An antibody Fv against an MqsA-type zinc finger protein

The target was a bacterial MqsA-type zinc finger domain-containing protein, possibly just one domain of it.

Target sequence: MKYIDEKCAVCGGQMIEKKVEKLLRGGKNMASVNVTAEVCLHCGERFYSPQIIERFEEIELELEREKTQNFQMVGHAFQIAF

Starting Fv: VH: QVQLQESGPGLVKPSETLSLTCTVSGGSVSRSVSYLGWIRQPPGKGLEWIGSIYLSGSPSYNPSLKSRVTISVDTSKNQFSLKMNSMTAADTAVYYCARMKFSDRVFGNGKLTWLVAYWGQGTLVTVSS VL: QSALTQPPSVSGAPGQRVAISCTGSSANIGAGYSVHWYQQLPRTAPKLLIYGNNRRASGVPDRFSGSQSGTSASLVITGLQPEDEADYFCQSQDSRLRVLVFGTGTKVTVL

Folding the sequences together gives this model.
Amino acid sequence: MKYIDEKCAVCGGQMIEKKVEKLLRGGKNMASVNVTAEVCLHCGERFYSPQIIERFEEIELELEREKTQNFQMVGHAFQIAF
Amino acid sequence: QVQLQESGPGLVKPSETLSLTCTVSGGSVSRSVSYLGWIRQPPGKGLEWIGSIYLSGSPSYNPSLKSRVTISVDTSKNQFSLKMNSMTAADTAVYYCARMKFSDRVFGNGKLTWLVAYWGQGTLVTVSS
Amino acid sequence: QSALTQPPSVSGAPGQRVAISCTGSSANIGAGYSVHWYQQLPRTAPKLLIYGNNRRASGVPDRFSGSQSGTSASLVITGLQPEDEADYFCQSQDSRLRVLVFGTGTKVTVL
């Protein structure tokens, strides 16, 4: 566990650096990516680098345009009627 | 504990160049999860984002100011700077340096928005002949 | 360049409720970008007040609350106190240029 000296910008809690799963949506498609983020142990807020943010936006666009042939299929998502 | 402090002249003559420096303490200008930026506030008016820079990379600028603005980072002094050319009376303002982050909720389903996490104390720059 | 529109001023007596609107467009708030709010006490730098539409920053009393709907956001102060007299700014992001966008600002006066 790698503690970050800078406190959480929104709640003042202790920060750590860790890999997190981010779910991205584009159109009817979703993808999961694992990235390094700074995470608050108190409130759970995540902070990402601008380079990771740019990659997220690229992936969301690829998902929307169904340019997913190089993505690994991992399962199915279902819509449940209530 | 991150603190930001602006330094530079409080008075600039018309047509000259403003040069401001922001010194960062309790943190590094080289942090991977944040932008460094400048925001100004004319007296009695609102806030205007001037520009931001990520590490020592290419900065982003407010399109209305882009032709006159340069932001740079000096990692050896843990500082970043603003230069703004061709100053006029309309540029009289309090200038803030800032540290900004992209914030995300737990389980991150919304679109990420710049958060201005830390503000300097502000320095008044007056443009007068 | 579009700004987020706020009323120039609102006022209320101590103990009353005031609301500040923040009107954006489909290019910012309406595109799903969250809204942050900053409080600027007289002659001080702005300070984060509400983030992520509705979450209070550290040390902010629960009489401050935020919300977002459609292309607009709102900051509400209940139980208005004299120390709440300040300027309040909303802020979001423009999807076209990833440019930081501030609201026009609202002065809250406590009568």

Numbering runs sequentially along each chain; binder residues carry VH or VL, and the rest are the target's. All structures and binding effects here came from computation rather than experiment.

The starting design laid CDR-H3 along a target strand, with VH Phe102 and VH Asp104 making backbone hydrogen bonds to Tyr48 and Arg46. VH Asp104 also paired with Lys22, while VH Arg31, VH Arg99 and VH Lys101 converged on Glu6. VH Tyr35 and VH Tyr54 rested against Pro50 in the adjoining helix. The light chain covered the loop at Val10 and Cys11, and VL Arg98 reached Glu57. Each variant was compared with the parent, the best design up to that point.

The first variant was VH p.Tyr54Arg + VL p.Tyr51Ile. The VH tyrosine had lain against Pro50 and Gln51, the VL one against Val10. Against the parent, the variant lost on predicted affinity. Those contacts survived and VH Arg54 added a salt bridge to Glu54, but VH Ser103 lost its packing against Glu45. Perhaps the new bridge could not repay the loss of aromatic surface.

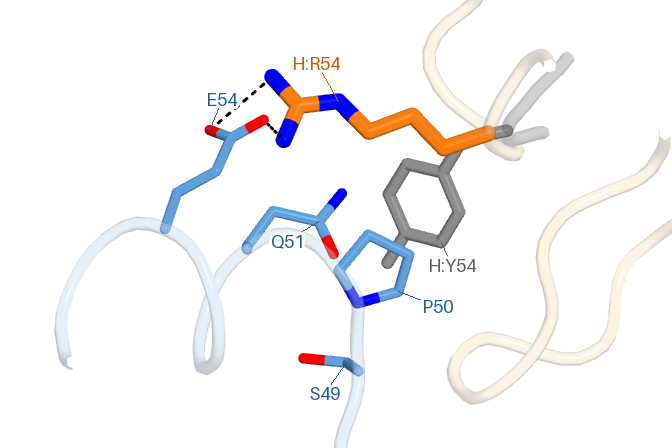
VH p.Tyr54Arg near Ser49, Pro50, Gln51 and Glu54, with the old side chain gray, the new one orange and target residues blue. The close-ups each come from a single predicted structure, whose polar contacts are dashed; the discussion ignores those that don't recur across predictions.

In VH p.Ser103Gln + VH p.Asn109Val + VL p.Tyr51Ala, the serine had touched Glu45 and Phe47, the tyrosine Val10, and the asparagine nothing consistently. This one was flagged as probably indistinguishable from the parent, which stayed. VH Gln103 hydrogen-bonded to Glu45 and the loop backbone gained bonds to Lys22 and Leu23, while VH Asp104 lost its bond to the Glu45 backbone. Gains and losses may have cancelled.

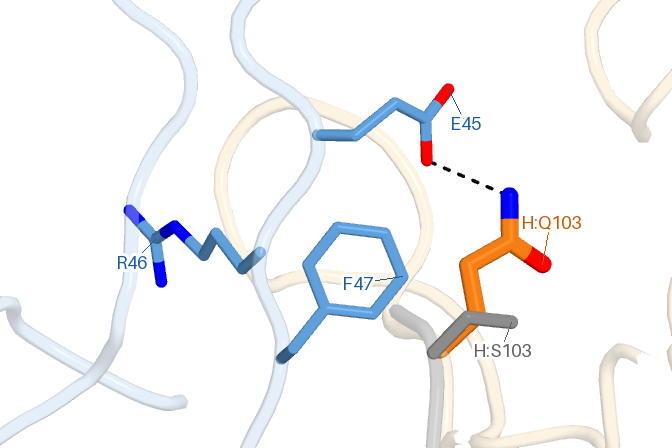
VH p.Ser103Gln beside Glu45, Arg46 and Phe47.

VH p.Lys101Arg altered a lysine that bridged to Glu6 and leaned on Phe47. The computed binding outcome was a loss. Arginine kept those contacts and also reached Glu38, so the contacts alone did not explain it. Its broader guanidinium group may have fitted less comfortably.

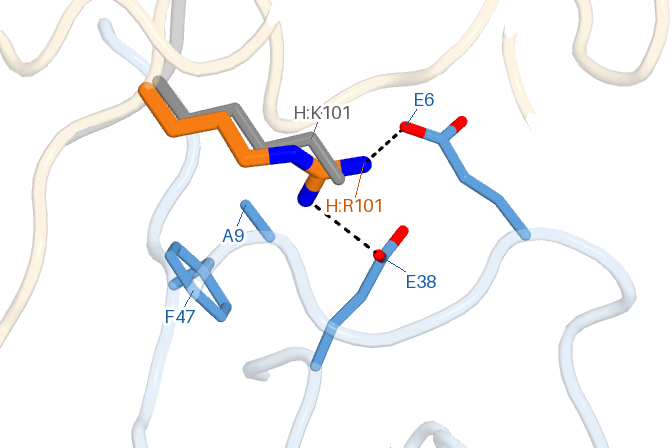
VH p.Lys101Arg among Glu6, Ala9, Glu38 and Phe47.

Next came VH p.Ser103Arg + VH p.Leu115Phe + VH p.Tyr118Lys. The serine had sat against Glu45 and Phe47, the leucine had grazed Val10 and Phe47, and the tyrosine had hydrogen-bonded to the Lys7 backbone. With these introduced, the modelled complex was weaker. VH Arg103 bridged to Glu45 and VH Phe115 settled against Ala9, Val10 and Phe47. However, VH Lys118 held nothing and VH Asp104 lost the Glu45 backbone, which possibly outweighed the gains.

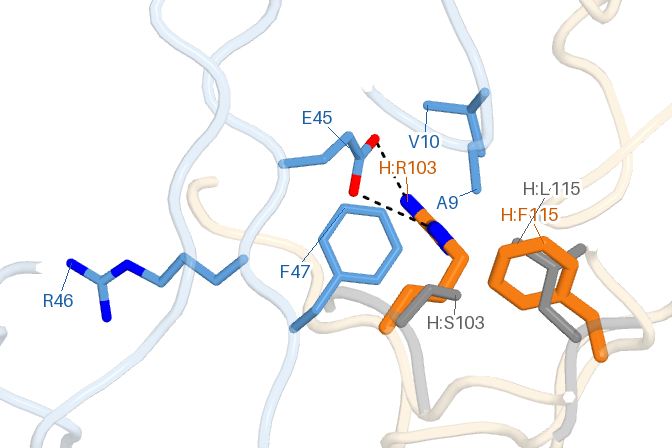
VH p.Ser103Arg + VH p.Leu115Phe with Ala9, Val10, Glu45, Arg46 and Phe47.

VH p.Arg31Ser replaced an arginine salt-bridged to Glu6 and Glu38. With this change, binding was predicted to be better, and the variant became the parent. Serine made no lasting contact, VH Lys101 gained packing against Ala9, and VH Tyr118 released Lys7. I suspect that positive charge had been crowded around Glu6, making the arginine more burden than help.

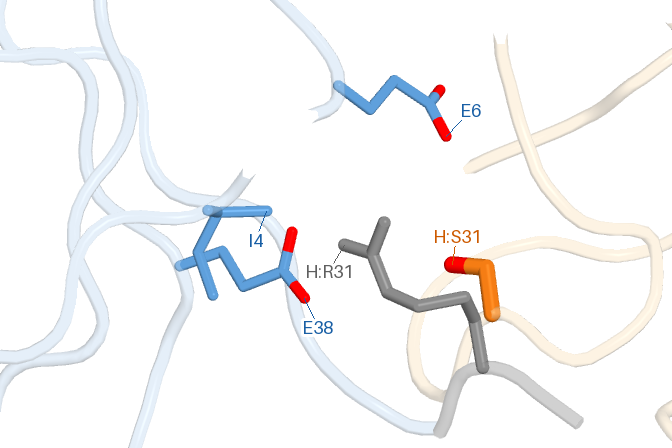
VH p.Arg31Ser near Ile4, Glu6 and Glu38.

VH p.Ser34Gly + VH p.Phe107Tyr + VH p.Ala117Lys involved a serine with no stable contact, a phenylalanine brushing Leu23 and an alanine brushing Ala9. The variant was expected to fall far short of the parent. It could not be placed reliably on the target, so no contacts could explain why.

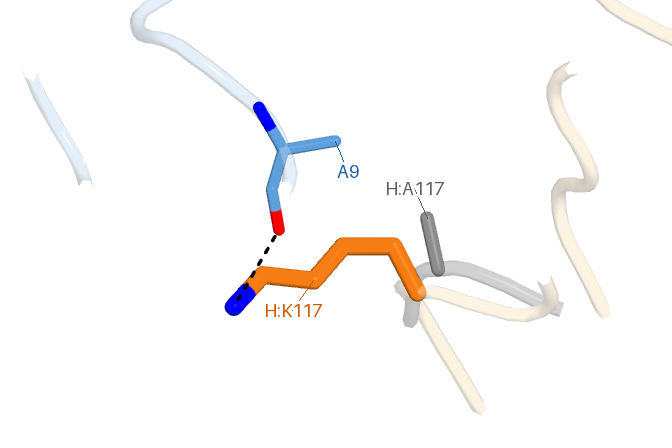
VH p.Ala117Lys near Ala9.

In VH p.Val106Glu + VH p.Gly108Ser, the valine had made no regular contact and the glycine had skimmed Lys22 and Leu23. The variant won on predicted affinity and became the parent. VH Glu106 lay against Arg46, VH Ser108 had no persistent partner, and VH Arg105 now met Cys43. An acid beside Arg46 plausibly helped, though the serine might equally have steadied the loop.

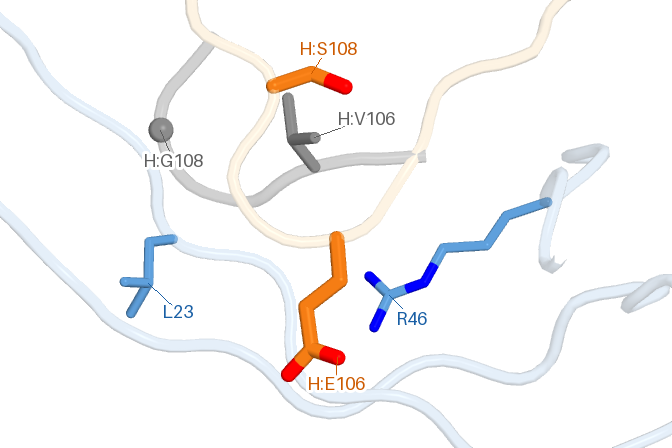
VH p.Val106Glu + VH p.Gly108Ser with Leu23 and Arg46.

VH p.Val33Pro + VH p.Asp104Glu + VL p.Ser58Ala followed. The valine had touched Glu38, Phe47 and Tyr48, the aspartate had held Lys22, Arg46 and Tyr48, and the serine had met Val10 and Cys11. This was flagged as probably much looser than the parent. Yet those contacts persisted, VH Pro33 added Ser49, and VH Glu104 and VH Glu106 bridged to Arg46, although VH Arg105 left Glu45. Strain from the proline or the longer acid was one possible explanation.

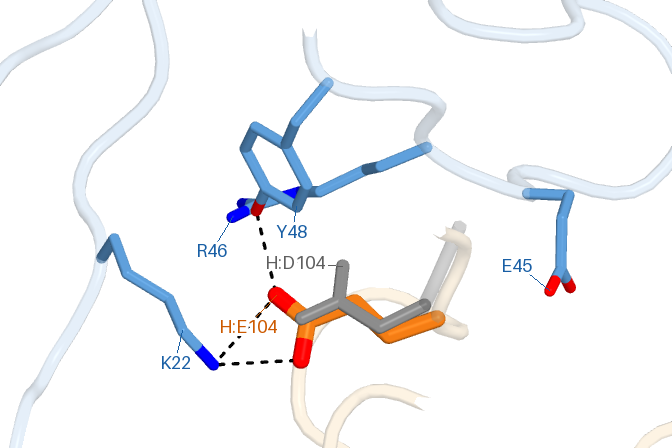
VH p.Asp104Glu among Lys22, Glu45, Arg46 and Tyr48.

In VH p.Ser32Arg + VH p.Tyr118Asn + VL p.Tyr33His, the serine had grazed Glu38, Ser49 and Pro50, the VH tyrosine had rested on Ala9, and the VL tyrosine had brushed Glu57. The predicted outcome was a loss. VH Arg32 found no salt bridge, neither tyrosine replacement engaged, and VH Arg105 left Cys43 and Gly44. Hydrophobic gains at Val10 and Phe56 apparently did not compensate.

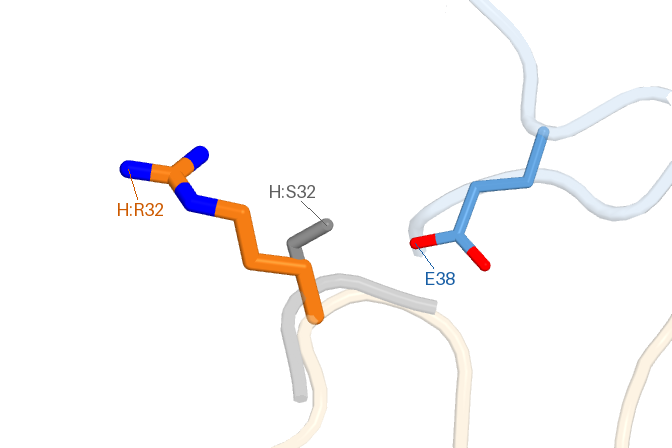
VH p.Ser32Arg near Glu38.

VH p.Pro59Ala changed a CDR-H2 proline with no sustained target contact. With it introduced, the modelled complex was about as tight, and the parent stayed. Alanine made no contact either, suggesting that this position mattered little to the interface.

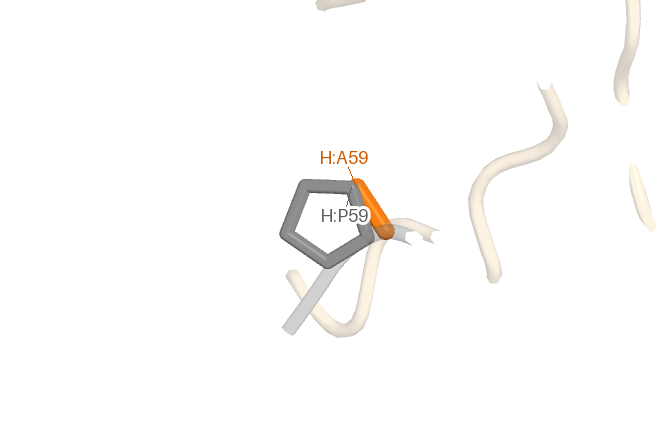
VH p.Pro59Ala, with no target residue near enough to draw.

VH p.Gly27Ala added a methyl group where glycine had just reached Glu6. Binding was predicted to be comparable, so the parent was kept. Alanine did pack against Glu6, but so small a contact with a charged side chain was presumably worth little.

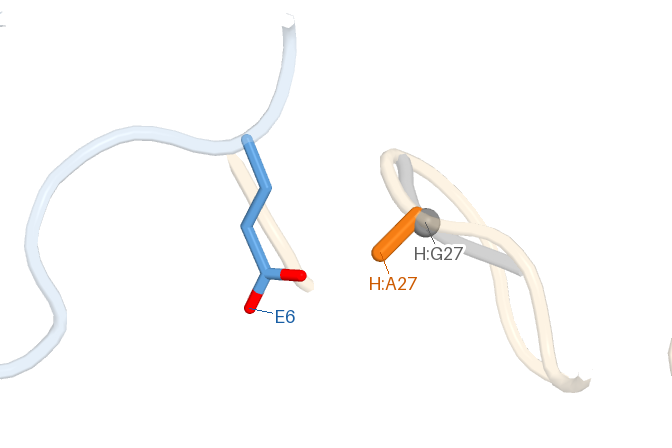
VH p.Gly27Ala beside Glu6.

VH p.Lys101Arg + VH p.Asp104Glu + VH p.Tyr118Glu replaced the lysine at Glu6, Ala9 and Phe47, the aspartate at Lys22, Arg46 and Tyr48, and the tyrosine on Ala9. The variant was expected to fall far below the parent. VH Glu104 again bridged to Arg46, but packing on Ala9 largely vanished and VH Arg105 left Gly44 and Glu45. Longer charged side chains may have disturbed the loop's seating, although only the arginine had been tried alone.

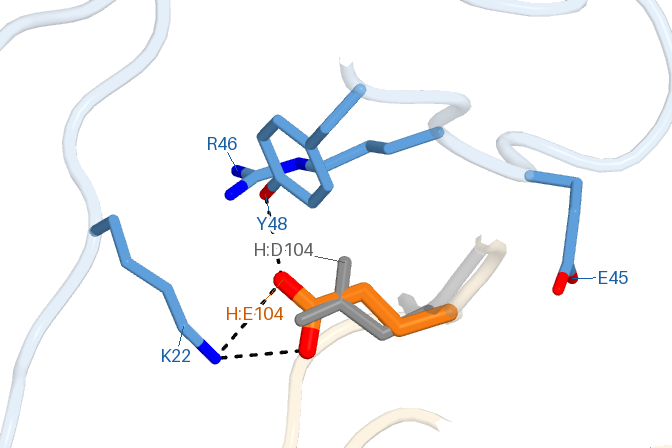
VH p.Asp104Glu with Lys22, Glu45, Arg46 and Tyr48.

In VH p.Gly27Met + VH p.Ser103Tyr + VH p.Phe107Leu, the glycine had skimmed Glu6 and the phenylalanine Leu23, while the serine in this parent hydrogen-bonded to Glu45 and touched Phe47. The variant lost heavily on predicted affinity. VH Tyr103 kept the packing without the hydrogen bond, the methionine and leucine held nothing, and VH Val33 came off Phe47 and Tyr48. The bulky ring may have shifted the interface.

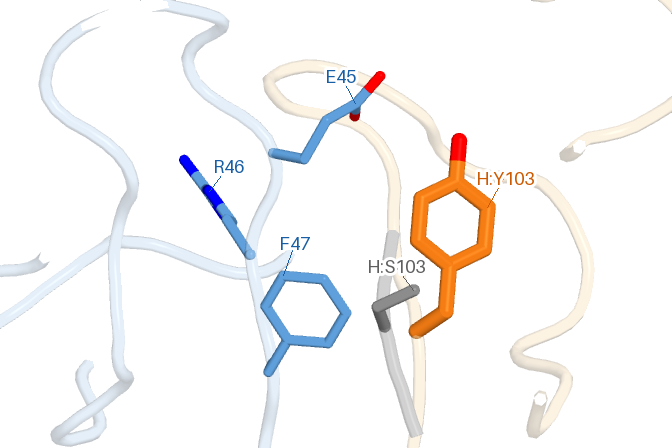
VH p.Ser103Tyr beside Glu45, Arg46 and Phe47.

VH p.Ser103Asp + VH p.Phe107Leu revisited the serine bonded to Glu45 and the phenylalanine near Leu23. It was flagged as probably looser than the parent. VH Asp103 put a negative charge next to Glu45, VH Leu107 had no firm contact, and VH Arg105 left Cys43 and Gly44, though VH Ser108 bonded to Lys22. Repulsion was a plausible cause, but the leucine could have contributed.

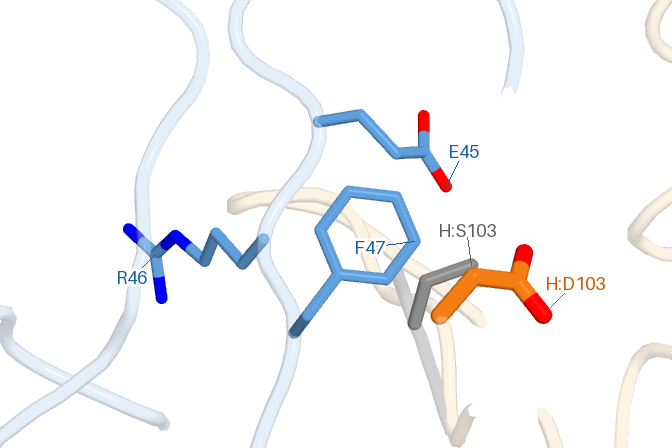
VH p.Ser103Asp beside Glu45, Arg46 and Phe47.

In VL p.Arg55Asn + VL p.Ser58Phe, the arginine had grazed Glu45, and the serine had touched Cys11 and made a backbone hydrogen bond with Val10. The computed outcome was a loss. VL Phe58 preserved the serine's contacts, but VL Asn55 did not engage and VH Arg105 lost Cys43 and Gly44. Removing positive charge near Glu45 may have mattered.

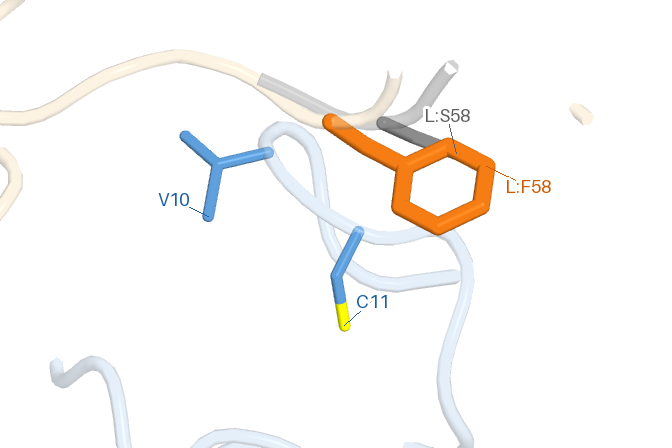
VL p.Ser58Phe beside Val10 and Cys11.

In VH p.Phe102Tyr + VH p.Asn109Asp + VL p.Ala57Pro, the phenylalanine had paired with the Tyr48 backbone and touched Ile53, the asparagine had been unengaged, and the alanine had brushed Val10. With these introduced, the modelled complex was tighter, and the variant became the parent. VH Tyr102 kept the same contacts, VH Asp109 stayed free, and VL Pro57 packed against Val10. The proline's hydrophobic contact offered an explanation, but no variant isolated it.

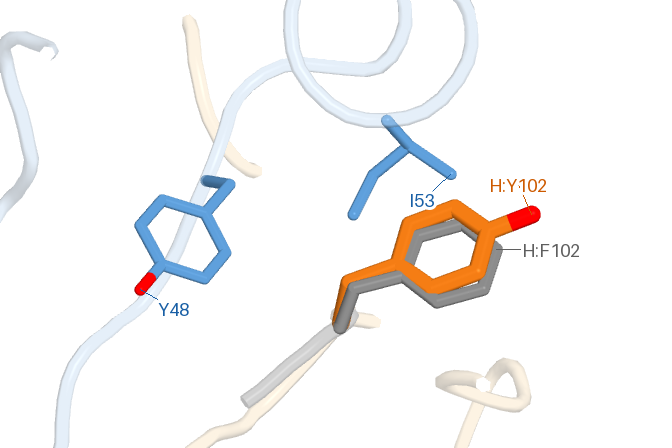
VH p.Phe102Tyr with Tyr48 and Ile53.

That variant was the best overall, with a confidently modelled interface and far better predicted binding than the start. It carried VH p.Arg31Ser + VH p.Phe102Tyr + VH p.Val106Glu + VH p.Gly108Ser + VH p.Asn109Asp + VL p.Ala57Pro.

Final Fv: VH: QVQLQESGPGLVKPSETLSLTCTVSGGSVSSSVSYLGWIRQPPGKGLEWIGSIYLSGSPSYNPSLKSRVTISVDTSKNQFSLKMNSMTAADTAVYYCARMKYSDREFSDGKLTWLVAYWGQGTLVTVSS VL: QSALTQPPSVSGAPGQRVAISCTGSSANIGAGYSVHWYQQLPRTAPKLLIYGNNRRPSGVPDRFSGSQSGTSASLVITGLQPEDEADYFCQSQDSRLRVLVFGTGTKVTVL

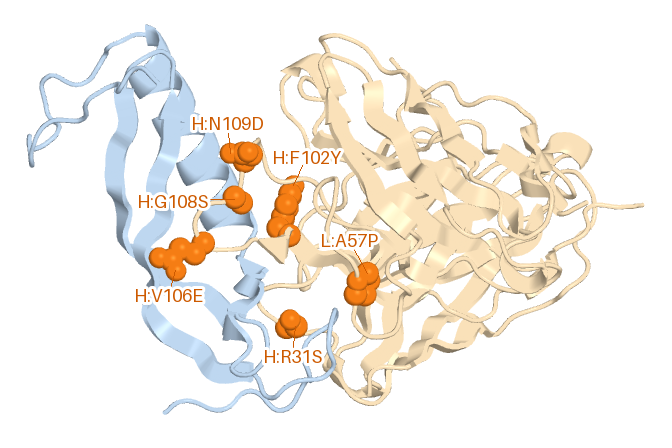
The final complex, with the target pale blue, the binder pale orange and side chains differing from the start as orange spheres.

The predictions favored a CDR-H3 paired with the backbone of Arg46 and Tyr48: an aromatic at VH 102 against Ile53, a neutral hydrogen-bonding residue at VH 103 by Glu45, and aspartate at VH 104 facing Lys22. Around this core they favored matched charges, with VH Arg99 and VH Lys101 at Glu6, VH Arg105 at Glu45, VH Glu106 near Arg46 and VL Arg98 at Glu57. Nonpolar patches were covered by VH Val33 on Phe47 and Tyr48, VH Tyr35 and VH Tyr54 on Pro50, VH Tyr118 on Ala9 and VL Pro57 on Val10, beside the backbone bond from VL Ser58.

The clearest thing to avoid was arginine at VH 31 or VH 101. Less certainly, because the changes came in combinations, the predictions disfavored glutamate at VH 104, charged or aromatic residues at VH 103, and replacing VH Phe107 or VH Tyr118. An added salt bridge was not in itself a sign of tighter predicted binding.